Scientist: The target is a DUF6036 domain-containing protein from Chloroflexota, possibly just one domain of it: MKAVSKRSIQEFFERLGNQYPKNATLSLLGGGAMILLGSSRETLDVDYAGDDIHKNEFQIVIEKIARELGLEIEAVPIEHFVPLPEGSEQRRIHIGQYGNVHVYVFDPYSIALSKLDRGSDRDLDDLVFLLQQNHITLEELERITQEGLTHAGKYDFHPDILAHLQELRNRIK

The starting design is a 72-residue minibinder: MEELYRRLYGQLPPELRDIFRNMYRRIVEAGKADVVIVKFFHSLIRKSYREGESVSEVAELVERYTRKYLKQ

Folding the sequences together gives this model.
């Protein structure tokens, strides 16, 4: 299995724009999003969300491109598994337009909350990167995390999320 | 749906199949089975295991995500 590169992600966008005829948005999450933000991180797949994620035509085109490029490209049902703090639509980062497909990196705070929730070494390293590059601030990340905990498990966070947050604090000192 | 499930189940290493089956059964029983969701869980299992998680760690991750999905 070949690691995903920025070039291979861009080729995916180009082919999608050439092959999908309808107006759509596509947002990257996970390691692919980190690569687009300039991380040297390696990842083995591309995670995406989009307007047409549930449409058979969209899935068929993406699956065809995945085979052409030898990539694993996976849909993320964001409404069930990704925290969406207020303002997330406004914080997405525009990458470009490829045919009728508008491509973004997903809200860095949603990405950060997902990583904080899981809290692996790799996730925490990604969080350090996002902080160092000023895509997020620790103050705001902490505020959103506490707000989510206070609202009766609004995001249903991992029970140890505050320990993950403390470990993140330790890593940035 | 059942045909997709059987295909994805068969693609998993044997040691991970019970994790996928338990998740699938629970979402079917709740009336919440969906193509995107089933594919997402299949990917979650494969990726975590490939990244070095033990079978029990994958099971715990899937359990938490299944609970999260079923609460909604």
């Amino acid at each position: 299995m070949k690691a995903v590169s920025k070039r291979s992600i861009q080729e995916f966008f180009e082919r999608l724009g050439n092959q999908y005829p309808k107006n759509a948005t596509l947002s990257l999450l996970g390691g692919g999003a980190m690569i687009l933000l300039g991380s040297s991180r390696e990842t083995l797949d591309v995670d995406y969300a989009g307007d047409d994620i549930h449409k058979n035509e969209f899935q068929i085109v993406i699956e065809k491109i995945a085979r052409e490029l030898g990539l694993e490209i996976e849909a993320v049902p964001i409404e069930h598994f990704v925290p969406l703090p207020e303002g997330s639509e406004q914080r997405r980062i525009h990458i470009g337009q490829y045919g009728n497909v508008h491509v973004y990196v997903f809200d860095p705070y949603s990405i950060a909350l997902s990583k904080l929730d899981r809290g692996s070494d790799r996730d925490l390293d990604d969080l350090v990167f996002l902080l160092q590059q000023n895509h997020i601030t620790l103050e705001e990340l902490e505020r959103i995390t506490q707000e989510g905990l206070t609202h009766a498990g609004k995001y249903d966070f991992h029970p140890d999320i505050l320990a993950h947050l403390q470990e993140l604090r330790n890593r940035i000192k | 749906m059942e045909e997709l499930y059987r295909r994805l189940y068969g693609q998993l290493p044997p040691e991970l199949r019970d994790i996928f089956r338990n998740m699938y059964r629970r979402i079917v029983e709740a009336g919440k089975a969906d193509v995107v969701i089933v594919k997402f869980f299949h990917s979650l299992i494969r990726k975590s295991y490939r990244e070095g998680e033990s079978v029990s760690e994958v099971a715990e991750l899937v359990e938490r995500y299944t609970r999260k999905y079923l609460k909604q």

Where do they meet?

Colleague: The binder uses its third and fourth helices. Its V36, I37, F40, F41, Y65 and Y69 cover a patch formed by the target's H54, V76, P77, H80 and F81. Around that patch, the binder's lysines and arginines pair with the target's D45, D47, E63, E72, D117 and D156, while binder E53 pairs with target R118. All structures and binding outcomes here are computed, not measured.

Scientist: Each trial is compared with the best design so far, the reference, beginning with the starting design. Is I37K+F40V+Q72Y positive, negative or null for affinity?

Colleague: Strongly negative, most likely. In the reference, binder I37 rests against target P77 and H80, F40 covers target V76, P77 and F81, and Q72 hydrogen-bonds to target H80. The variant has no reliable predicted pose. Adding a charge to a largely nonpolar patch while removing a ring could explain that, though no edit is tested alone.

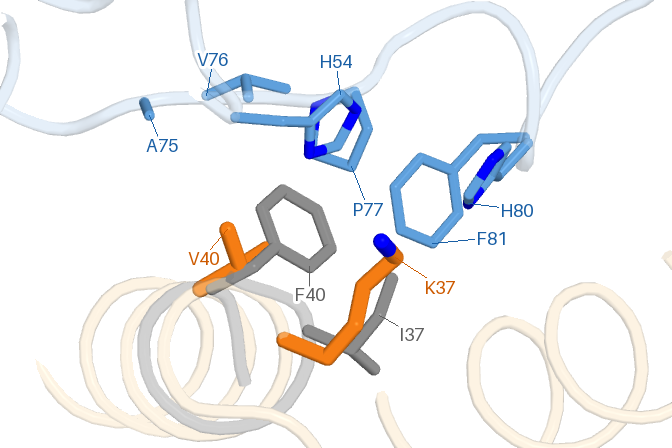
F40V and I37K are shown near target V76, P77, H80 and F81, with old side chains gray, new ones orange and target residues blue. Here and below, any dashes link polar atoms that lie close in one sampled model; the text follows the consensus of the predictions, so the two can differ.

Scientist: Would R46K be preferred over the reference for engaging the target?

Colleague: No, neither is predicted to bind better. In the binder's third helix, lysine keeps arginine's salt bridge to target E72, which suggests that either positive side chain serves.

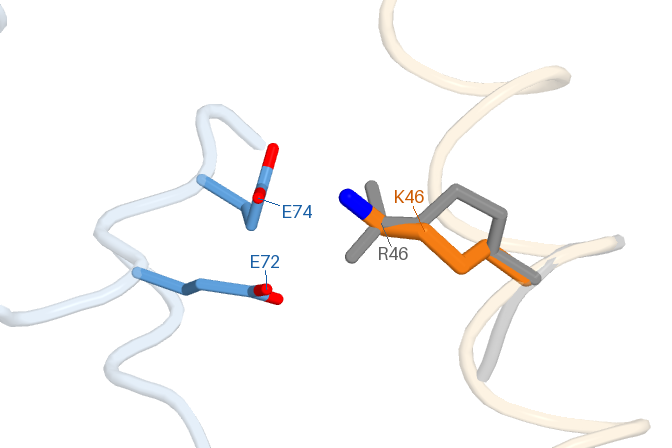
R46K is shown with target E72 and E74.

Scientist: Does S48W+R50I+Q72R make this a weaker binder?

Colleague: Yes, much weaker in the prediction. Binder position 50 stays against target L44 but loses its salt bridge to target E72. At the binder's tip, R72 still touches target H80, but trades the hydrogen bonds there for one to the backbone of target E79. Binder W48 only grazes target R118, as serine does. These modest shifts don't readily explain so large a drop.

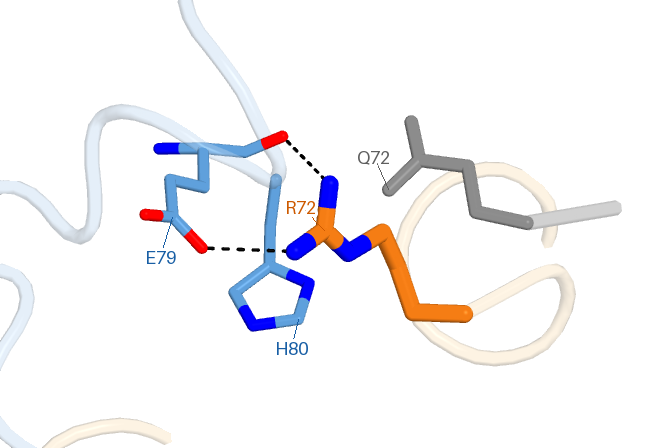
Q72R is shown with target E79 and H80.

Scientist: Should R50K+E53Q+K71R be avoided?

Colleague: Not necessarily; it's predicted to be neutral, and the reference stays. Binder K50 keeps touching target L44 without the bridge to E72. Binder Q53 loses the pairing with target R118, and binder R71 merely brushes target D156. These outer salt bridges seem dispensable, perhaps because water competes well for exposed charges.

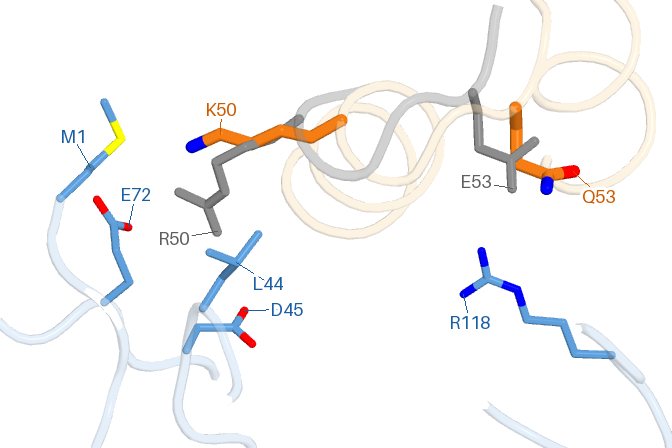
R50K and E53Q are shown with target L44, D45, E72 and R118.

Scientist: Is the interaction likely to be reinforced by S48N?

Colleague: No, it's likely left as is. Asparagine reaches farther from the third helix than serine and hydrogen-bonds to target R118, while binder R50 picks up a contact with target M1. Neither brings a predicted benefit.

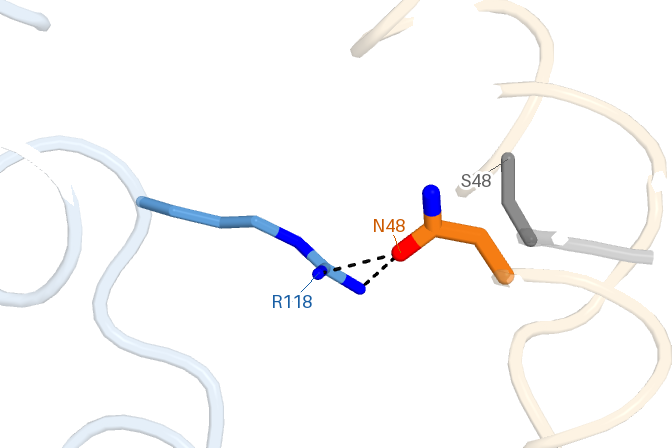
S48N is shown with target R118.

Scientist: Assume E51D is introduced. Is binding predicted to drop?

Colleague: No, it's predicted to stay level. Binder E51 makes only glancing contact with target R118 and R122, whereas the shorter aspartate forms a salt bridge with R122. Again, an added polar contact isn't enough to displace the reference.

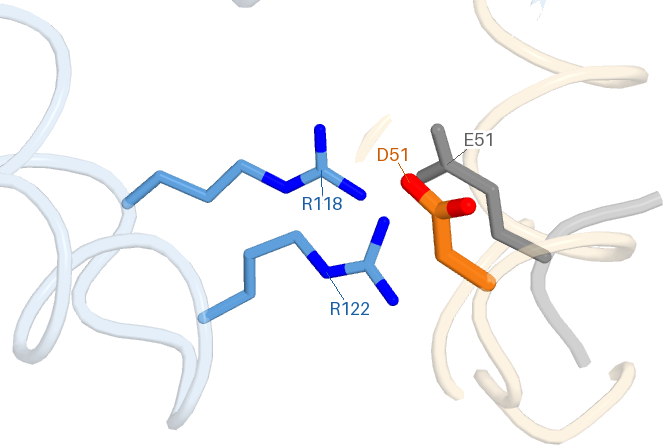
E51D is shown with target R118 and R122.

Scientist: How do you rate E53D+Y65L+Q72E for affinity?

Colleague: Null, most likely. Binder D53 preserves the bridge to target R118, and L65 takes over tyrosine's contact with target F81, so a ring seems optional there. The binder's new E72 lets go of target H80, suggesting that the glutamine's hydrogen bonds aren't essential.

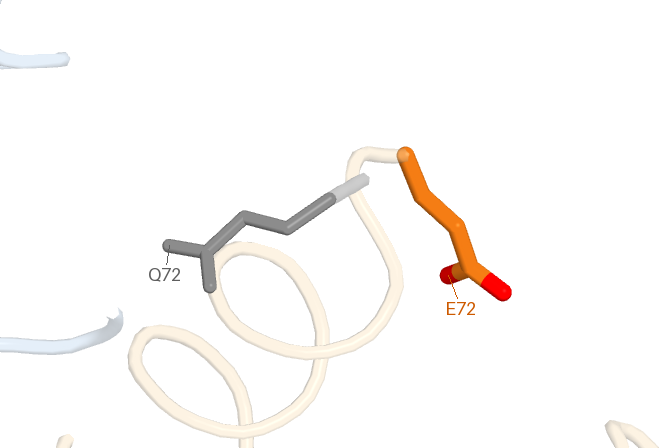
Q72E is shown with the old binder overlaid on the new pose and no target residue close enough to draw.

Scientist: Would K71N be preferred over the reference?

Colleague: No, their predicted binding is about equal. At the end of the fourth helix, binder K71 bridges to target D156, while asparagine makes no lasting contact. This edit comes alone, so it is cleaner evidence that the bridge contributes little.

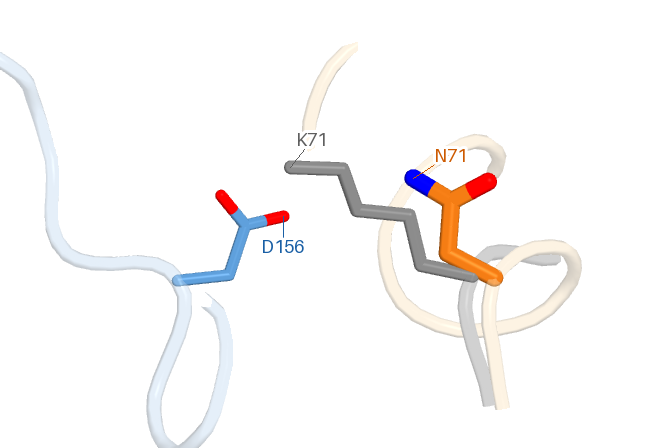
K71N is shown with target D156.

Scientist: Does K39P+R50G+K71F weaken the binder?

Colleague: Yes, it's predicted to be far weaker, with no dependable pose. The edits remove the charges that pair with target E63, E72 and D156, though the last two pairings have looked expendable. I suspect the backbone: proline lacks the amide hydrogen a helix needs, glycine adds flexibility, and both land in the binder's third helix.

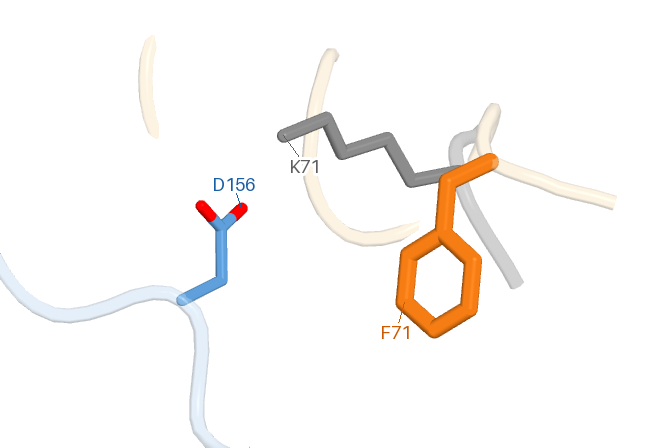
K71F is shown near target D156, with the variant overlaid on the reference pose.

Scientist: Should V36I+F40Y+L61E be avoided?

Colleague: No, it's predicted to boost binding, and it becomes the reference. Binder I36 meets target H54 and P77, as valine does, with an extra carbon. Binder Y40 keeps a ring over target V76, P77 and F81. Binder E61, like leucine, only skims target R118, though its charge is complementary. The partners are unchanged, so a snugger fit is only my inference, and no single edit can take the credit.

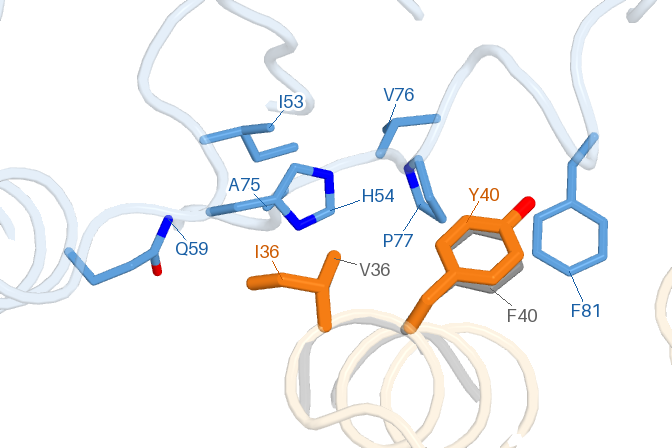
V36I and F40Y are shown with target H54, V76, P77, F81 and their neighbors.

Scientist: Is R50V likely to reinforce the interaction?

Colleague: No, it likely changes little, so it isn't kept. Valine still leans on target L44 but can't pair with target E72. As with lysine earlier, losing that bridge carries no evident predicted cost.

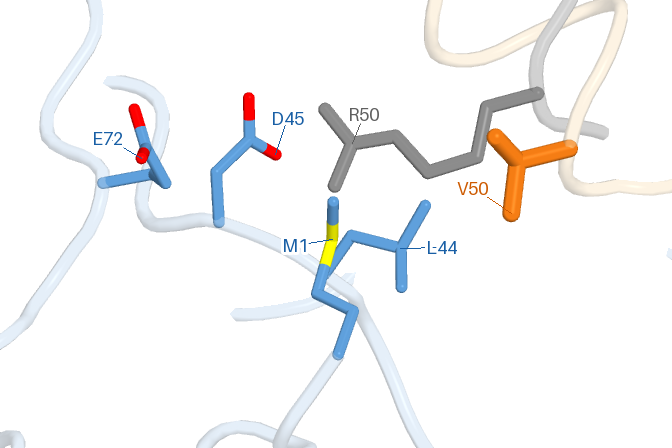
R50V is shown with target M1, L44, D45 and E72.

Scientist: Suppose we introduce I37V+K39H+Y69M. Is binding predicted to drop?

Colleague: Yes, it's predicted to drop. Binder V37 hardly reaches target P77 and loses H80, and binder H39 gives up the bridge to target E63. Binder M69 retains tyrosine's contacts with target H80 and F81, though without a ring. Elsewhere, binder K68 gains a bridge to target D117 and R64 loses a hydrogen bond to target D156. Thinner coverage of the central patch may be responsible, but the lost charge could matter too.

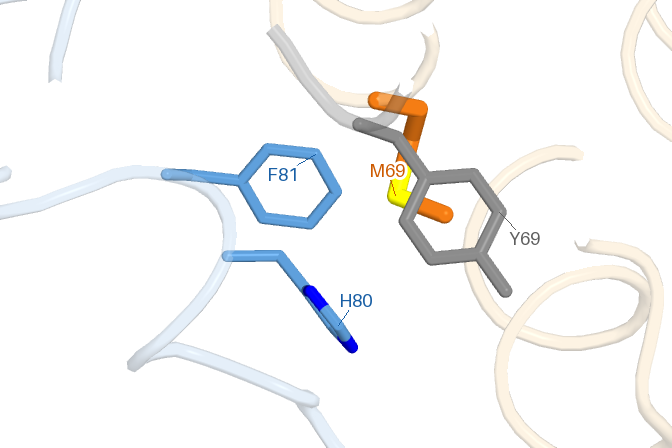
Y69M is shown with target H80 and F81.

Scientist: Is I36S+S43R+R64N positive, negative or null?

Colleague: Very negative, most likely. Binder S36 loses target H54 and scarcely touches P77. Binder N64 gives up arginine's bridge to target D117 and hydrogen bond to the D156 backbone. Binder R43 does gain bridges to target D45 and D47, and R67 gains one to D156, while R46 loses one to E74. The new charge pairs apparently can't make up for the losses, although the long R43 might itself be disruptive.

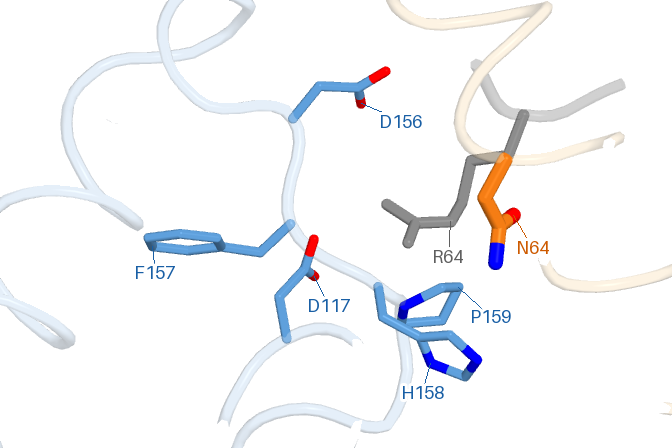
R64N is shown with target D117, D156, F157, H158 and P159.

Scientist: Would the K68R variant be preferred over the reference?

Colleague: Yes, it's predicted to bind better and is carried forward. In the fourth helix, binder K68 touches target D156 and hydrogen-bonds to the backbone of target Y155. Arginine instead hydrogen-bonds to the backbones of target F81 and D156, bridges to D117, and lies against F81, D156 and F157. Binder I37 also reaches target F81, although binder R64 loses its polar links to D117 and D156. The gain belongs to this one edit, plausibly because arginine's broad, flat tip can donate hydrogen bonds in several directions while lying against aromatic residues.

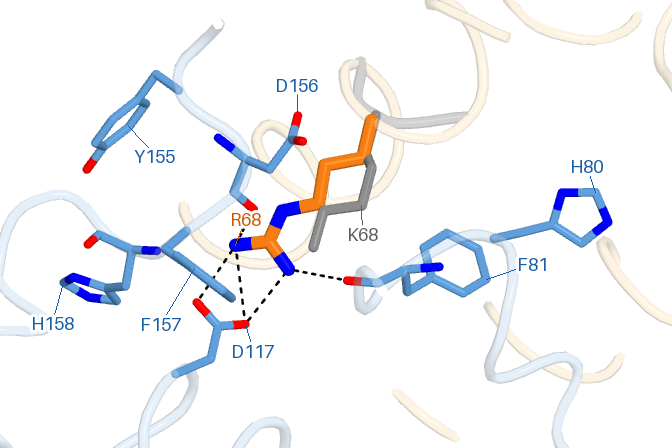
K68R is shown with target F81, D117, Y155, D156 and F157.

Scientist: Does I36K+R50L+E51P make it a weaker binder?

Colleague: Yes, drastically weaker by prediction, and no trustworthy pose emerges. In the reference, binder I36 nestles among target H54, Q59, A75 and P77, R50 pairs with target D45, and E51 pairs with target R118 and R122. A charge at 36 or a proline in the helix could each do harm. Leucine at 50 seems less suspect, since valine is tolerated there.

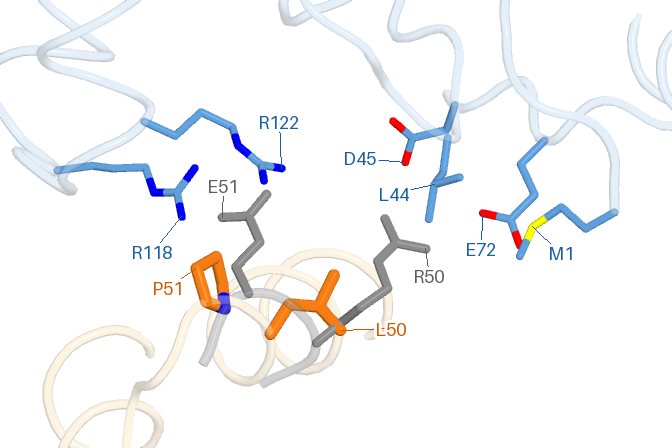
R50L and E51P are shown near target L44, D45, R118 and R122, with the variant overlaid on the reference pose.

Scientist: Should we avoid E53F+Y65M+R67M?

Colleague: No, predicted binding improves, making this the new reference. In the binder's loop, E53 is by now only just touching target R118, whereas phenylalanine lies against R118 and S120. An aromatic face can suit arginine's flat, charged group. Binder M65 keeps the contact with target F81, and position 67 has no stable contact before or after. Binder R64 regains its bridge to target D117, while E61 trades its bridge to R118 for simple packing. F53 is an appealing explanation, but it isn't isolated.

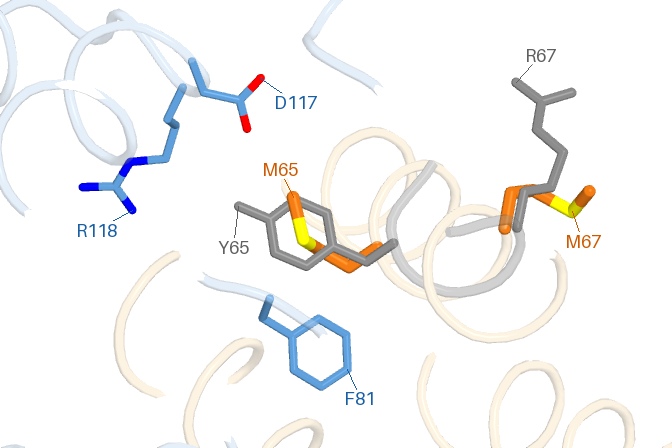
Y65M and R67M are shown with target F81, D117 and R118.

Scientist: Is the interaction likely to be reinforced by I36V+E51D+F53E?

Colleague: No, it's likely undermined, so the reference stands. Binder V36 loses target A75, and D51 loses the bridge to target R118 and only grazes R122. Binder E53 swaps the ring's contacts for a salt bridge to R118. E51D alone is neutral in the starting design, so the reversals at 36 and 53 are the likelier causes, though they can't be separated.

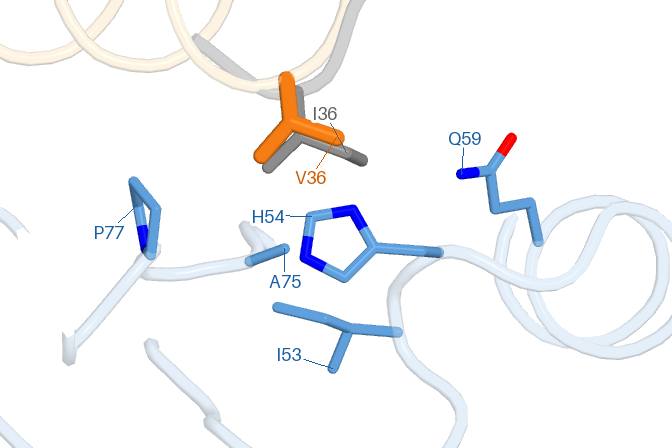
I36V is shown with target I53, H54, Q59, A75 and P77.

Scientist: Which design is best overall?

Colleague: The one carrying V36I+F40Y+E53F+L61E+Y65M+R67M+K68R, which has a confidently modelled interface and is predicted to bind far better than the start: MEELYRRLYGQLPPELRDIFRNMYRRIVEAGKADVIIVKYFHSLIRKSYREGFSVSEVAEEVERMTMRYLKQ

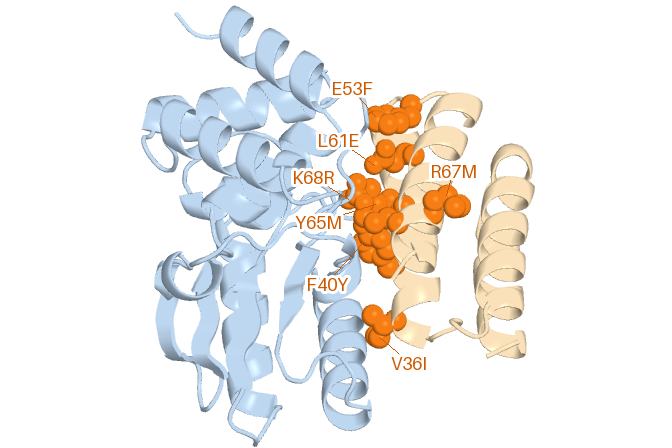
The final complex is shown with the target pale blue, the binder pale orange and side chains that differ from the start as orange spheres.

Scientist: So what does this target want from a binder?

Colleague: The predictions favor full, largely nonpolar coverage of target H54, A75, V76, P77, H80 and F81. On the binder, that means isoleucine at 36 and 37, aromatic rings at 40, 41 and 69, and a hydrophobic residue such as methionine at 65. They favor arginine at 68, facing target D117 and D156, which is the only gain traced to a single edit. Phenylalanine at 53 against target R118 also looks helpful, with less direct support.

Positive side chains at binder positions 39, 46, 47 and 64 complement the acidic rim, though their individual worth is unsettled. Positions 50 and 71 can give up their salt bridges, and extra polar contacts at 48 or 51 bring no predicted gain. The predictions disfavor combinations that shrink binder residues 36, 37 or 40, put a charge at 36 or 37, or place proline or glycine in the third helix.